Engineer: A glutamate sits on a strand of our target, just past a pair of alanines, facing a 64-residue minibinder. The target is a lipoyl-binding domain-containing protein from Roseobacteraceae.

Target sequence: MQTKRSQKAGGFTAMKEHVYITGTGERVRERGGLVEVGLSPEAQVALGDLLHFQSLKVGDRVKEGDRLFVVEGNLTAAEFYSPVDGYIDSVTGDPKISDWLVTLKPREM

Starting binder: SLPPFDYKRLFELITADGRRLRVEAPTANEAARRVAGHRIVRVRVLTRDGEWRDLPAFLWAPLR

In silico complex, binder last:
């Protein structure tokens, strides 16, 4: 079931936190007003061991669908895209062990 | 957008009409874009150990 409802009826609001997979291989989690982006399990398998990671920089603006980062694995390399409009809030300092590679601040929640 | 990615791999793209196109590109996505005038049905990458490996469509197909 998709998380889609506010759970506050008449004064009840539930935090929506969910992980989803995009059609281009991103794994996305909305959490604490931020959007965290990593690799889907399928993308991890296809890429193999991580060799190189390159992303936009903290403070860069993005629109939904813009190229967000590139990953080179020992098997292949691919581009990954922003799921939202916003800007880069943080970039992992250790892409080989982090589940989440880039965190975005959505432009308007 | 991201700066150009200097690393390149060799891709083989197979068109619906049976052509085999070889493209050096930094990513599967870029390889597919460079032959966008063709209907691509299969993409393979030459791995570092010299083997051709099929790539799943989400790595190279356009968004739908």
């Amino acid at each position: 079931m998709q998380t889609k409802r506010s759970q506050k009826a008449g004064g009840f609001t539930a935090m929506k936190e969910h992980v989803y997979i995009t059609g281009t291989g991103e794994r996305v989690r909305e959490r604490g007003g931020l959007v965290e982006v990593g690799l889907s399990p399928e993308a991890q398998v296809a890429l193999g061991d991580l060799l190189h990671f390159q992303s936009l920089k903290v403070g860069d603006r993005v629109k939904e669908g813009d190229r967000l980062f590139v990953v080179e694995g020992n098997l292949t390399a691919a581009e990954f895209y922003s799921p939202v409009d916003g800007y880069i809030d943080s970039v992992t300092g250790d892409p080989k062990i982090s589940d989440w590679l880039v965190t975005l601040k959505p432009r308007e929640m | 957008s991201l700066p150009p990615f200097d690393y390149k791999r060799l891709f083989e793209l197979i068109t619906a009409d049976g052509r085999r196109l070889r493209v050096e590109a930094p990513t599967a996505n870029e390889a597919a874009r460079r032959v966008a005038g063709h209907r691509i049905v299969r993409v393979r990458v030459l791995t570092r150990d010299g083997e051709w490996r099929d790539l799943p469509a989400f790595l190279w197909a356009p968004l739908r």

Analyst: That is target Glu79, which meets the binder's first helix. Every structure and outcome here is computed, with no experimental check. Each round is compared with the parent, the best design so far.

Engineer: Would you expect Glu30→Asp, in that helix, to destabilise the complex?

Analyst: No, predicted stability stays about the same, so the parent remains. Binder Glu30 lies near the like charge of target Glu79, and the shorter aspartate hardly reaches it. Any relief from repulsion seems too small to matter.

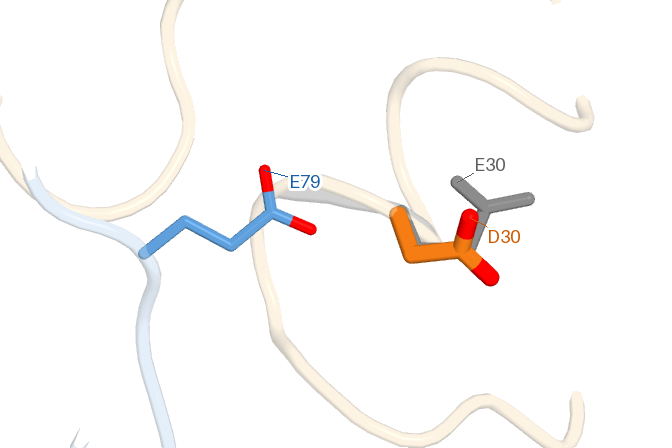
Glu30→Asp beside target Glu79, with the old side chain gray, the new one orange and target residues blue, as in all close-ups. Only one of the repeated predictions is pictured each time, with dashes for its possible hydrogen bonds; some don't hold up in repeat predictions, and the text doesn't count them.

Engineer: Does Phe58→Ala, in the binder's C-terminal loop, raise, lower or preserve binding?

Analyst: It raises predicted binding and becomes the parent. The phenylalanine lies against target Thr24, Gly25, Glu42 and Ala43, while alanine keeps only Thr24. However, binder Pro56 now reaches target Glu42, and binder Leu59 reaches target Ala43. Removing the ring may let the loop settle against the target's helix.

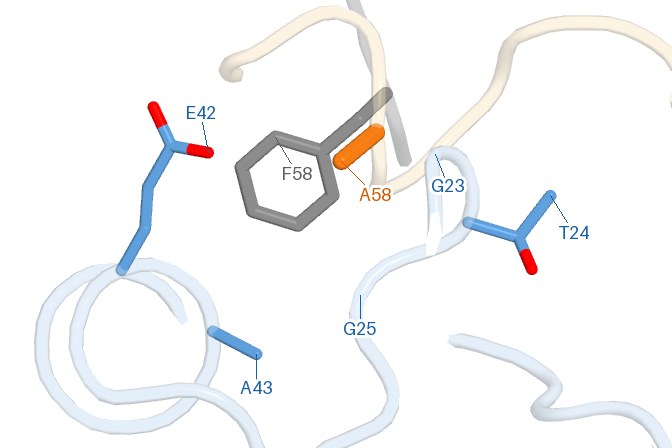
Phe58→Ala with target Thr24, Gly25, Glu42 and Ala43.

Engineer: Is Asn29→His, in the first helix, likely to make the binder stickier?

Analyst: No, likely less sticky, so it is dropped. Asparagine hydrogen-bonds to target Tyr81 and the backbone of target Glu79. Histidine touches both residues but makes neither bond, suggesting that the amide's geometry matters.

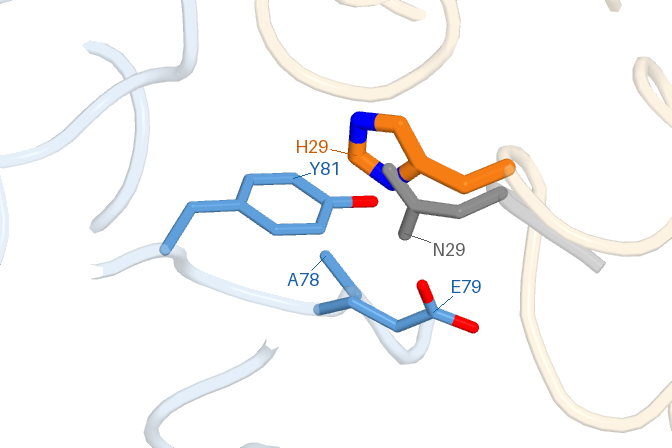
Asn29→His with target Ala78, Glu79 and Tyr81.

Engineer: Would Arg33→Val, a turn further along, destabilise the complex?

Analyst: Yes, it is likely much destabilised, and the parent stays. Arginine forms a salt bridge with target Glu79, despite sitting near target Arg67. Valine has neither the charge nor the reach for that bridge, and the variant has no reliable pose.

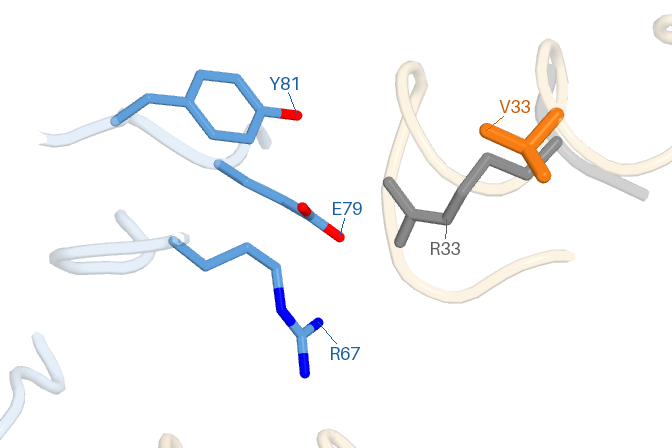
Arg33→Val with target Arg67, Glu79 and Tyr81.

Engineer: What does Arg33→Thr do to binding?

Analyst: It lowers predicted binding sharply and is also discarded. The binder's placement is again uncertain. A short polar side chain apparently cannot replace the long cation reaching target Glu79.

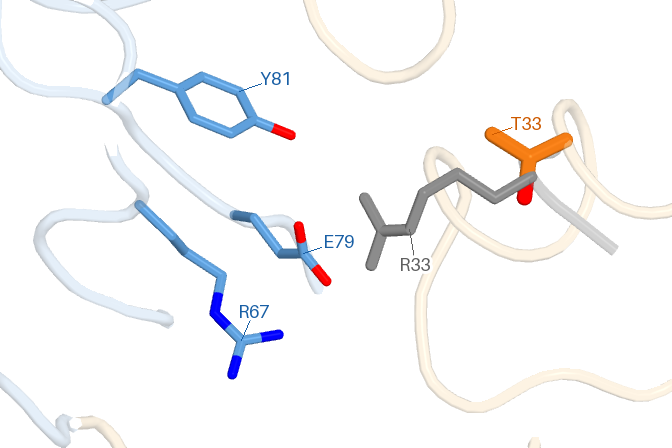
Arg33→Thr with target Arg67, Glu79 and Tyr81.

Engineer: Is the binder stickier with Phe5→Met + Arg9→Tyr, in its N-terminal loop and first strand?

Analyst: No, likely less sticky, so neither is kept. Methionine retains the ring's contacts with target His52 and Glu72 and adds Val70. Tyrosine replaces a salt bridge to target Glu72 with a hydrogen bond, keeping the backbone bond to target Gly73 but losing the one to Asn74. Either substitution could be responsible.

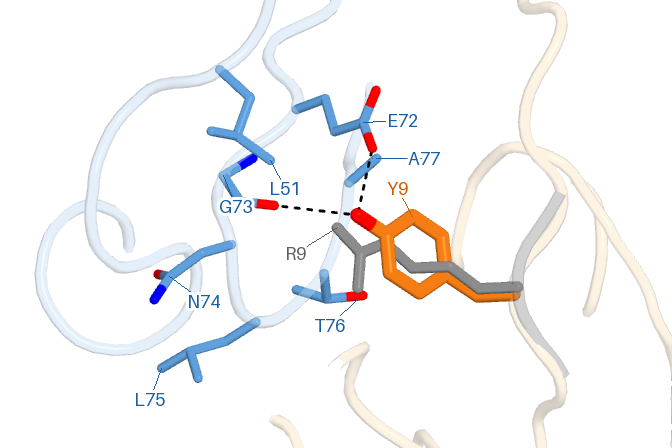
Arg9→Tyr with target Glu72, Gly73, Asn74 and Thr76.

Engineer: Would you expect Val45→Leu, in the binder's third strand, to destabilise the complex?

Analyst: Yes, severely in the prediction, and valine stays. It rests against target Thr76, whereas the leucine variant finds no dependable arrangement. The space may be tight, or the strand may prefer a beta-branched residue.

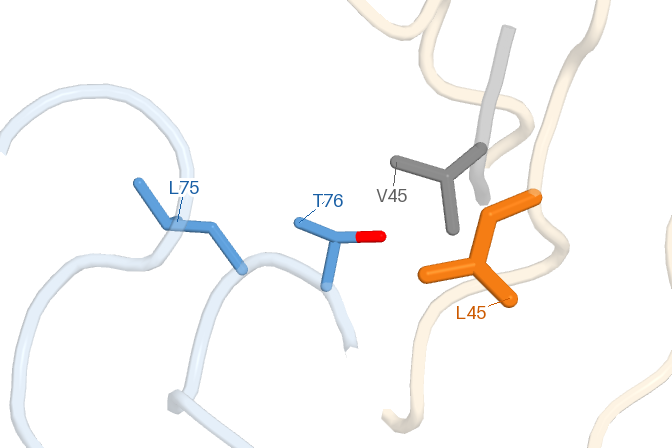
Val45→Leu with target Leu75 and Thr76.

Engineer: Does Arg9→His + Ala28→Leu raise, lower or preserve binding?

Analyst: It lowers predicted binding greatly, so both are dropped. In the parent, binder Arg9 pairs with target Glu72, and binder Ala28, starting the first helix, makes a backbone-to-backbone hydrogen bond with target Ala77. Leucine might crowd that close approach, but with two changes and no trustworthy pose, the cause stays open.

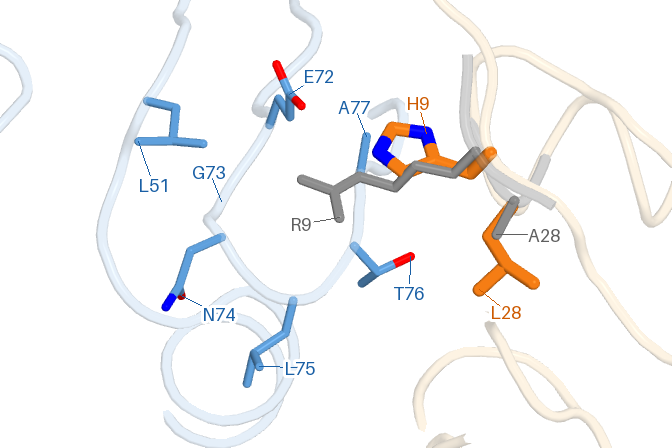
Arg9→His + Ala28→Leu with target Glu72, Gly73, Thr76 and Ala77.

Engineer: Is Ala28→Val + Leu59→Val likely to make it stickier?

Analyst: No, likely less sticky, and the parent holds. Binder Val28 keeps the backbone bond to target Ala77 and adds contact with Ala78. In the C-terminal loop, binder Val59 keeps target Ala43 but trades Ala78 for Ala46. These contacts don't explain the decline.

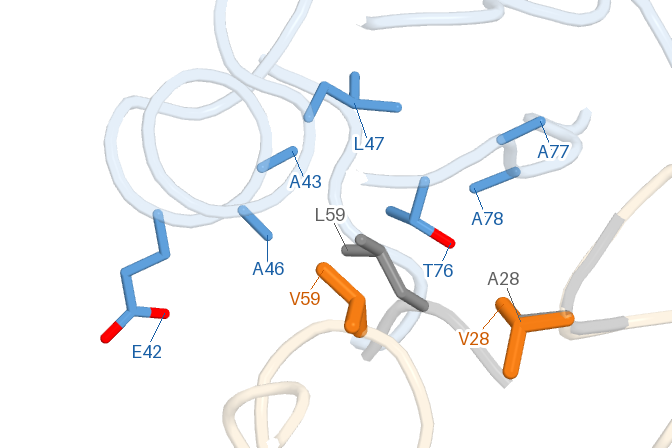
Ala28→Val + Leu59→Val with target Ala43, Ala46, Ala77 and Ala78.

Engineer: Would Val45→Met destabilise the complex?

Analyst: Yes, the predicted loss is large, and it is set aside with no clear binding mode. Flexible methionine fails as leucine does, which suggests that the spot against target Thr76 suits a compact side chain.

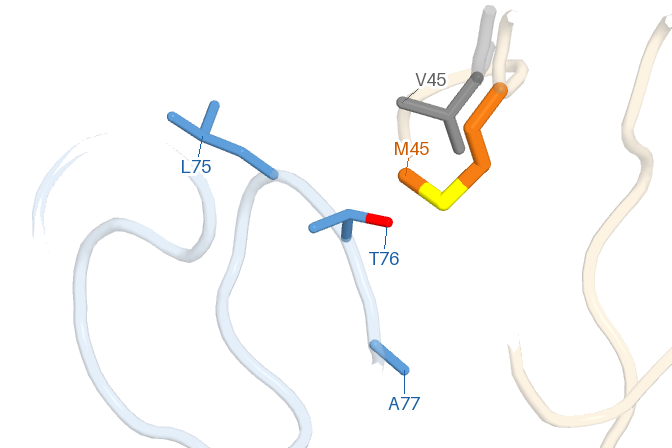
Val45→Met with target Leu75, Thr76 and Ala77.

Engineer: How does Thr27→Ile, just before the first helix, affect binding?

Analyst: It lowers predicted binding steeply, so threonine stays. Threonine lies along target Ala77, Ala78 and Glu79 and hydrogen-bonds to the glutamate. Isoleucine is also beta-branched, but larger and without a hydroxyl, which may be why the binder can no longer be placed with confidence.

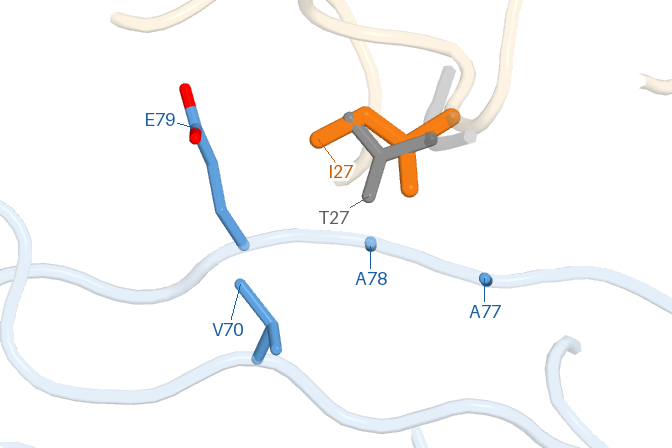
Thr27→Ile with target Ala77, Ala78 and Glu79.

Engineer: Does Arg33→Glu + Arg48→Tyr make the binder stickier?

Analyst: No, likely far less sticky, and the pair is dropped without a credible pose. Binder Arg48, in a loop, only grazes target Leu51, Glu72 and Asn74 in the parent. Binder Glu33 would put an acid by target Glu79. Given the earlier results at that position, it is the likelier cause, though tyrosine's effect is not isolated.

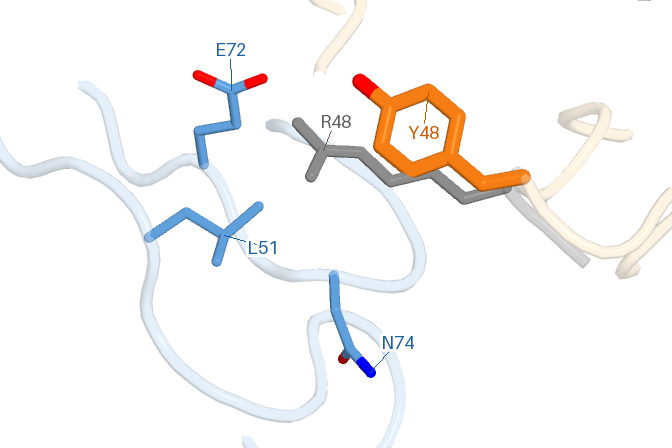
Arg48→Tyr, laid onto the parent's pose, with target Leu51, Glu72 and Asn74.

Engineer: Would you expect Pro4→Leu, in the N-terminal loop, to destabilise the complex?

Analyst: No, it is likely much stabilised, and this becomes the parent. Proline has no steady partner, while leucine nestles against target Arg67 and Glu79, presumably on their aliphatic stems. Binder Leu2 also gains target Val70, and binder Pro3 gains a backbone hydrogen bond to target Gln54. The whole segment seems to seat better.

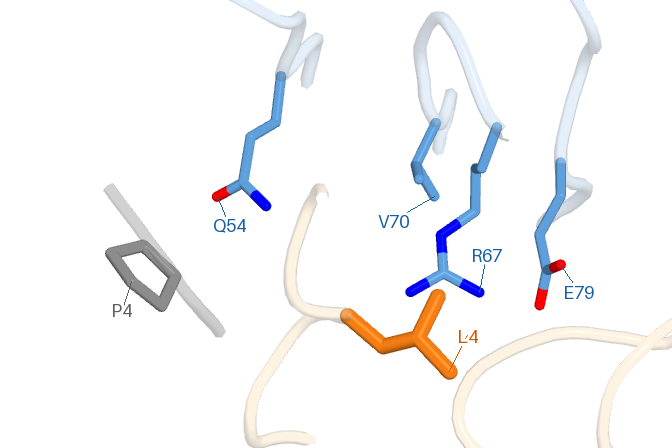
Pro4→Leu, with the old binder laid onto the new pose, beside target Gln54, Arg67, Val70 and Glu79.

Engineer: Does Leu2→Glu + Leu4→Tyr raise, lower or preserve binding?

Analyst: It lowers predicted binding, so both leucines stay. Binder Leu2 covers target Gln54, Ser55, Leu56, Phe69 and Val70, with a backbone bond to Arg67. Glutamate exchanges all that for a salt bridge with Arg67. Tyrosine gives up Leu4's packing and bonds through the backbone to target Gln54, while binder Pro3 loses its bond there. The new polar contacts apparently don't repay the lost packing.

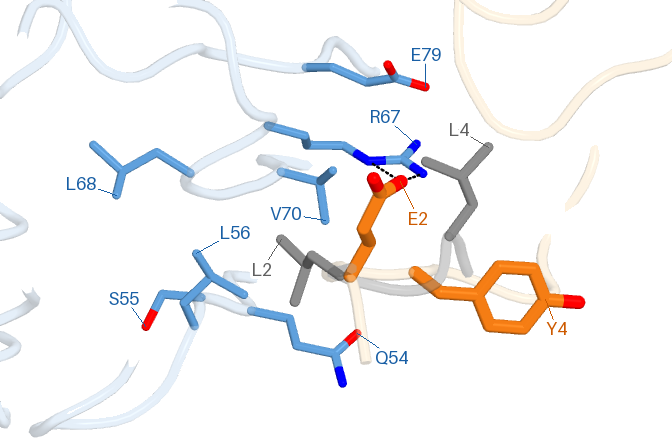
Leu2→Glu + Leu4→Tyr with target Gln54, Leu56, Arg67, Val70 and Glu79.

Engineer: Is Arg9→Trp + Ala28→Ser likely to make the binder stickier?

Analyst: Yes, likely stickier, and both carry forward in the new parent. Tryptophan gives up arginine's salt bridge to target Glu72 and bond to Gly73, and spreads across target Glu72, Leu75, Thr76 and Ala77. Serine keeps the backbone bond to Ala77. Broad packing may outweigh the charge pair, but neither substitution can be credited alone.

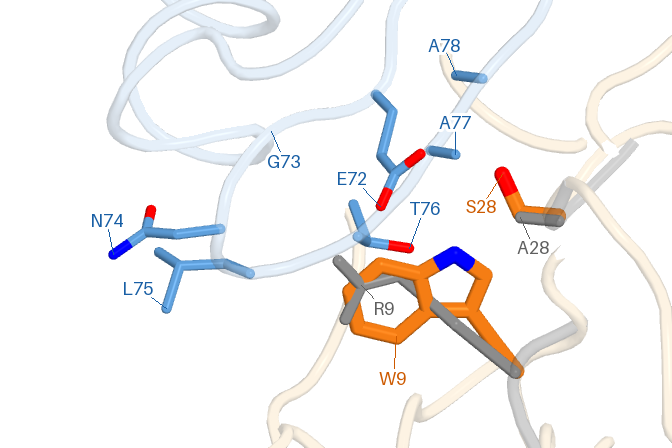
Arg9→Trp + Ala28→Ser with target Glu72, Leu75, Thr76 and Ala77.

Engineer: Would Leu2→Pro + Leu4→Pro destabilise the complex?

Analyst: Yes, it is likely destabilised, and the parent stands. Binder Pro2 holds none of leucine's contacts steadily. Binder Pro4 merely brushes target His52 and Gln54, leaving Arg67, Val70 and Glu79. Binder Pro3 also loses its backbone bond. Prolines restrict the chain and lack a backbone NH, so the segment probably cannot lie as before.

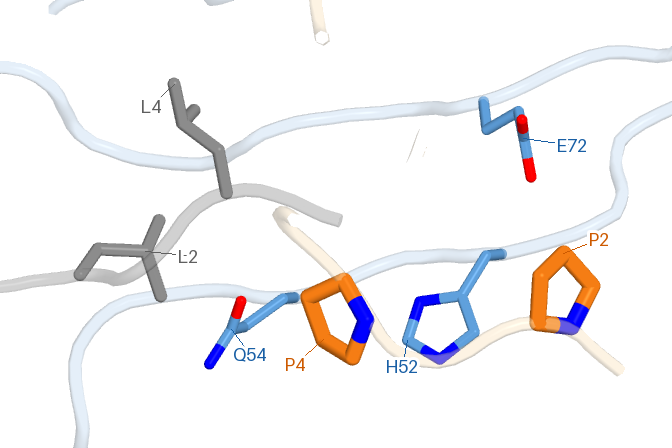
Leu2→Pro + Leu4→Pro, with the old binder laid onto the new pose, near target His52, Gln54 and Glu72.

Engineer: What happens to binding with Pro3→Leu + Arg33→Lys?

Analyst: Predicted binding falls a long way, so neither is kept. Binder Leu3 loses proline's backbone bond to target Gln54. Lysine remains positive but scarcely meets target Glu79, losing both that salt bridge and arginine's hydrogen bond to target Tyr81. Charge alone may not suffice, although the two losses cannot be separated.

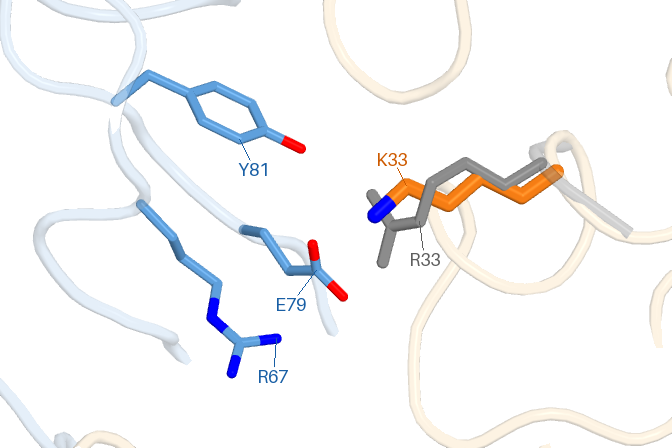
Arg33→Lys with target Arg67, Glu79 and Tyr81.

Engineer: Is the binder stickier with Phe11→Tyr + Pro56→Arg, in its first strand and C-terminal loop?

Analyst: No, likely much less sticky, and both are dropped. Where phenylalanine only skims target Thr76, tyrosine hydrogen-bonds to it and to the Ala77 backbone. Arginine adds a salt bridge to target Glu42 but loses proline's contact with Ala46. Meanwhile, binder Leu55 leaves target Thr76, and binder Leu59 shifts from target Ala43 and Ala78 to Ala46. Disturbing that loop may cost more than the new bonds provide.

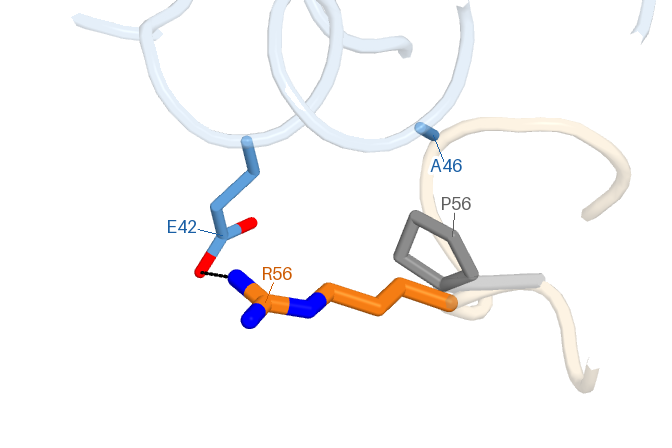
Pro56→Arg with target Glu42 and Ala46.

Engineer: Would you expect Leu2→Asp + Leu55→Met to destabilise the complex?

Analyst: Yes, it is likely strongly destabilised, so the parent stays. Methionine keeps leucine's contact with target Thr76, but aspartate finds no lasting partner. Binder Pro3 loses its bond to target Gln54, and binder Leu4 leaves target Arg67 and Glu79. Binder Trp9 gains a hydrogen bond to target Glu72, but the loosened N-terminus probably matters more.

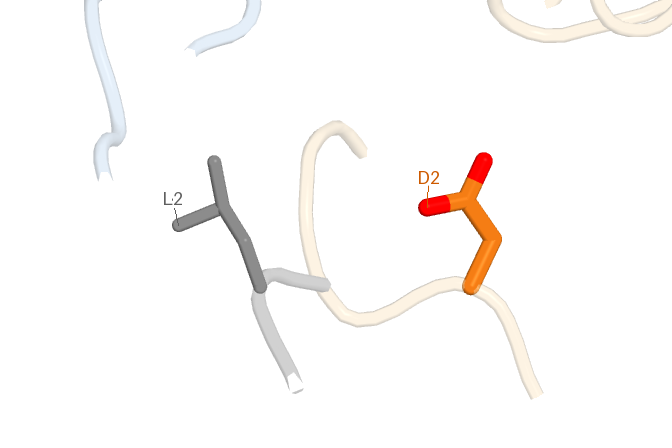
Leu2→Asp, with the old binder laid onto the new pose and no target residue near enough to draw.

Engineer: Which design is best overall?

Analyst: The one carrying Pro4→Leu + Arg9→Trp + Ala28→Ser + Phe58→Ala. It is predicted to bind far better than the start, with a confidently modelled interface.

Final binder: SLPLFDYKWLFELITADGRRLRVEAPTSNEAARRVAGHRIVRVRVLTRDGEWRDLPAALWAPLR

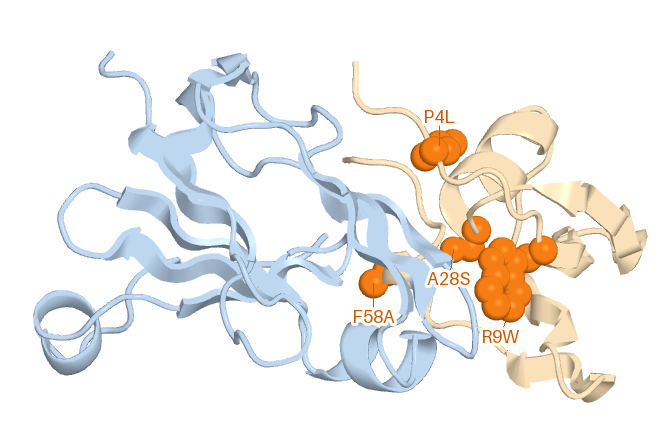
The final complex, with the target pale blue, the binder pale orange and side chains that differ from the start as orange spheres.

Engineer: What does this target want from a binder?

Analyst: Around target Glu79 and Tyr81, the predictions favor precise polar partners: binder Thr27, Asn29 and Arg33. Over the target surface around Gln54, Arg67 and Val70, they favor hydrophobic binder Leu2, Leu4 and Phe5, with Pro3 making a backbone bond. Along target Leu75 to Ala77, they favor compact Val45 and, as a pair, broad Trp9 and small Ser28 on the binder. By target Thr24, they favor a small residue at binder position 58, with binder Pro56 and Leu59 against the target's helix.

They argue against replacing binder Arg33, removing the hydrogen-bonding groups at binder positions 27 and 29, or lengthening binder Val45. Acids or proline at binder position 2 also look unfavorable, though each comes with another substitution. So does adding salt bridges at the expense of existing packing.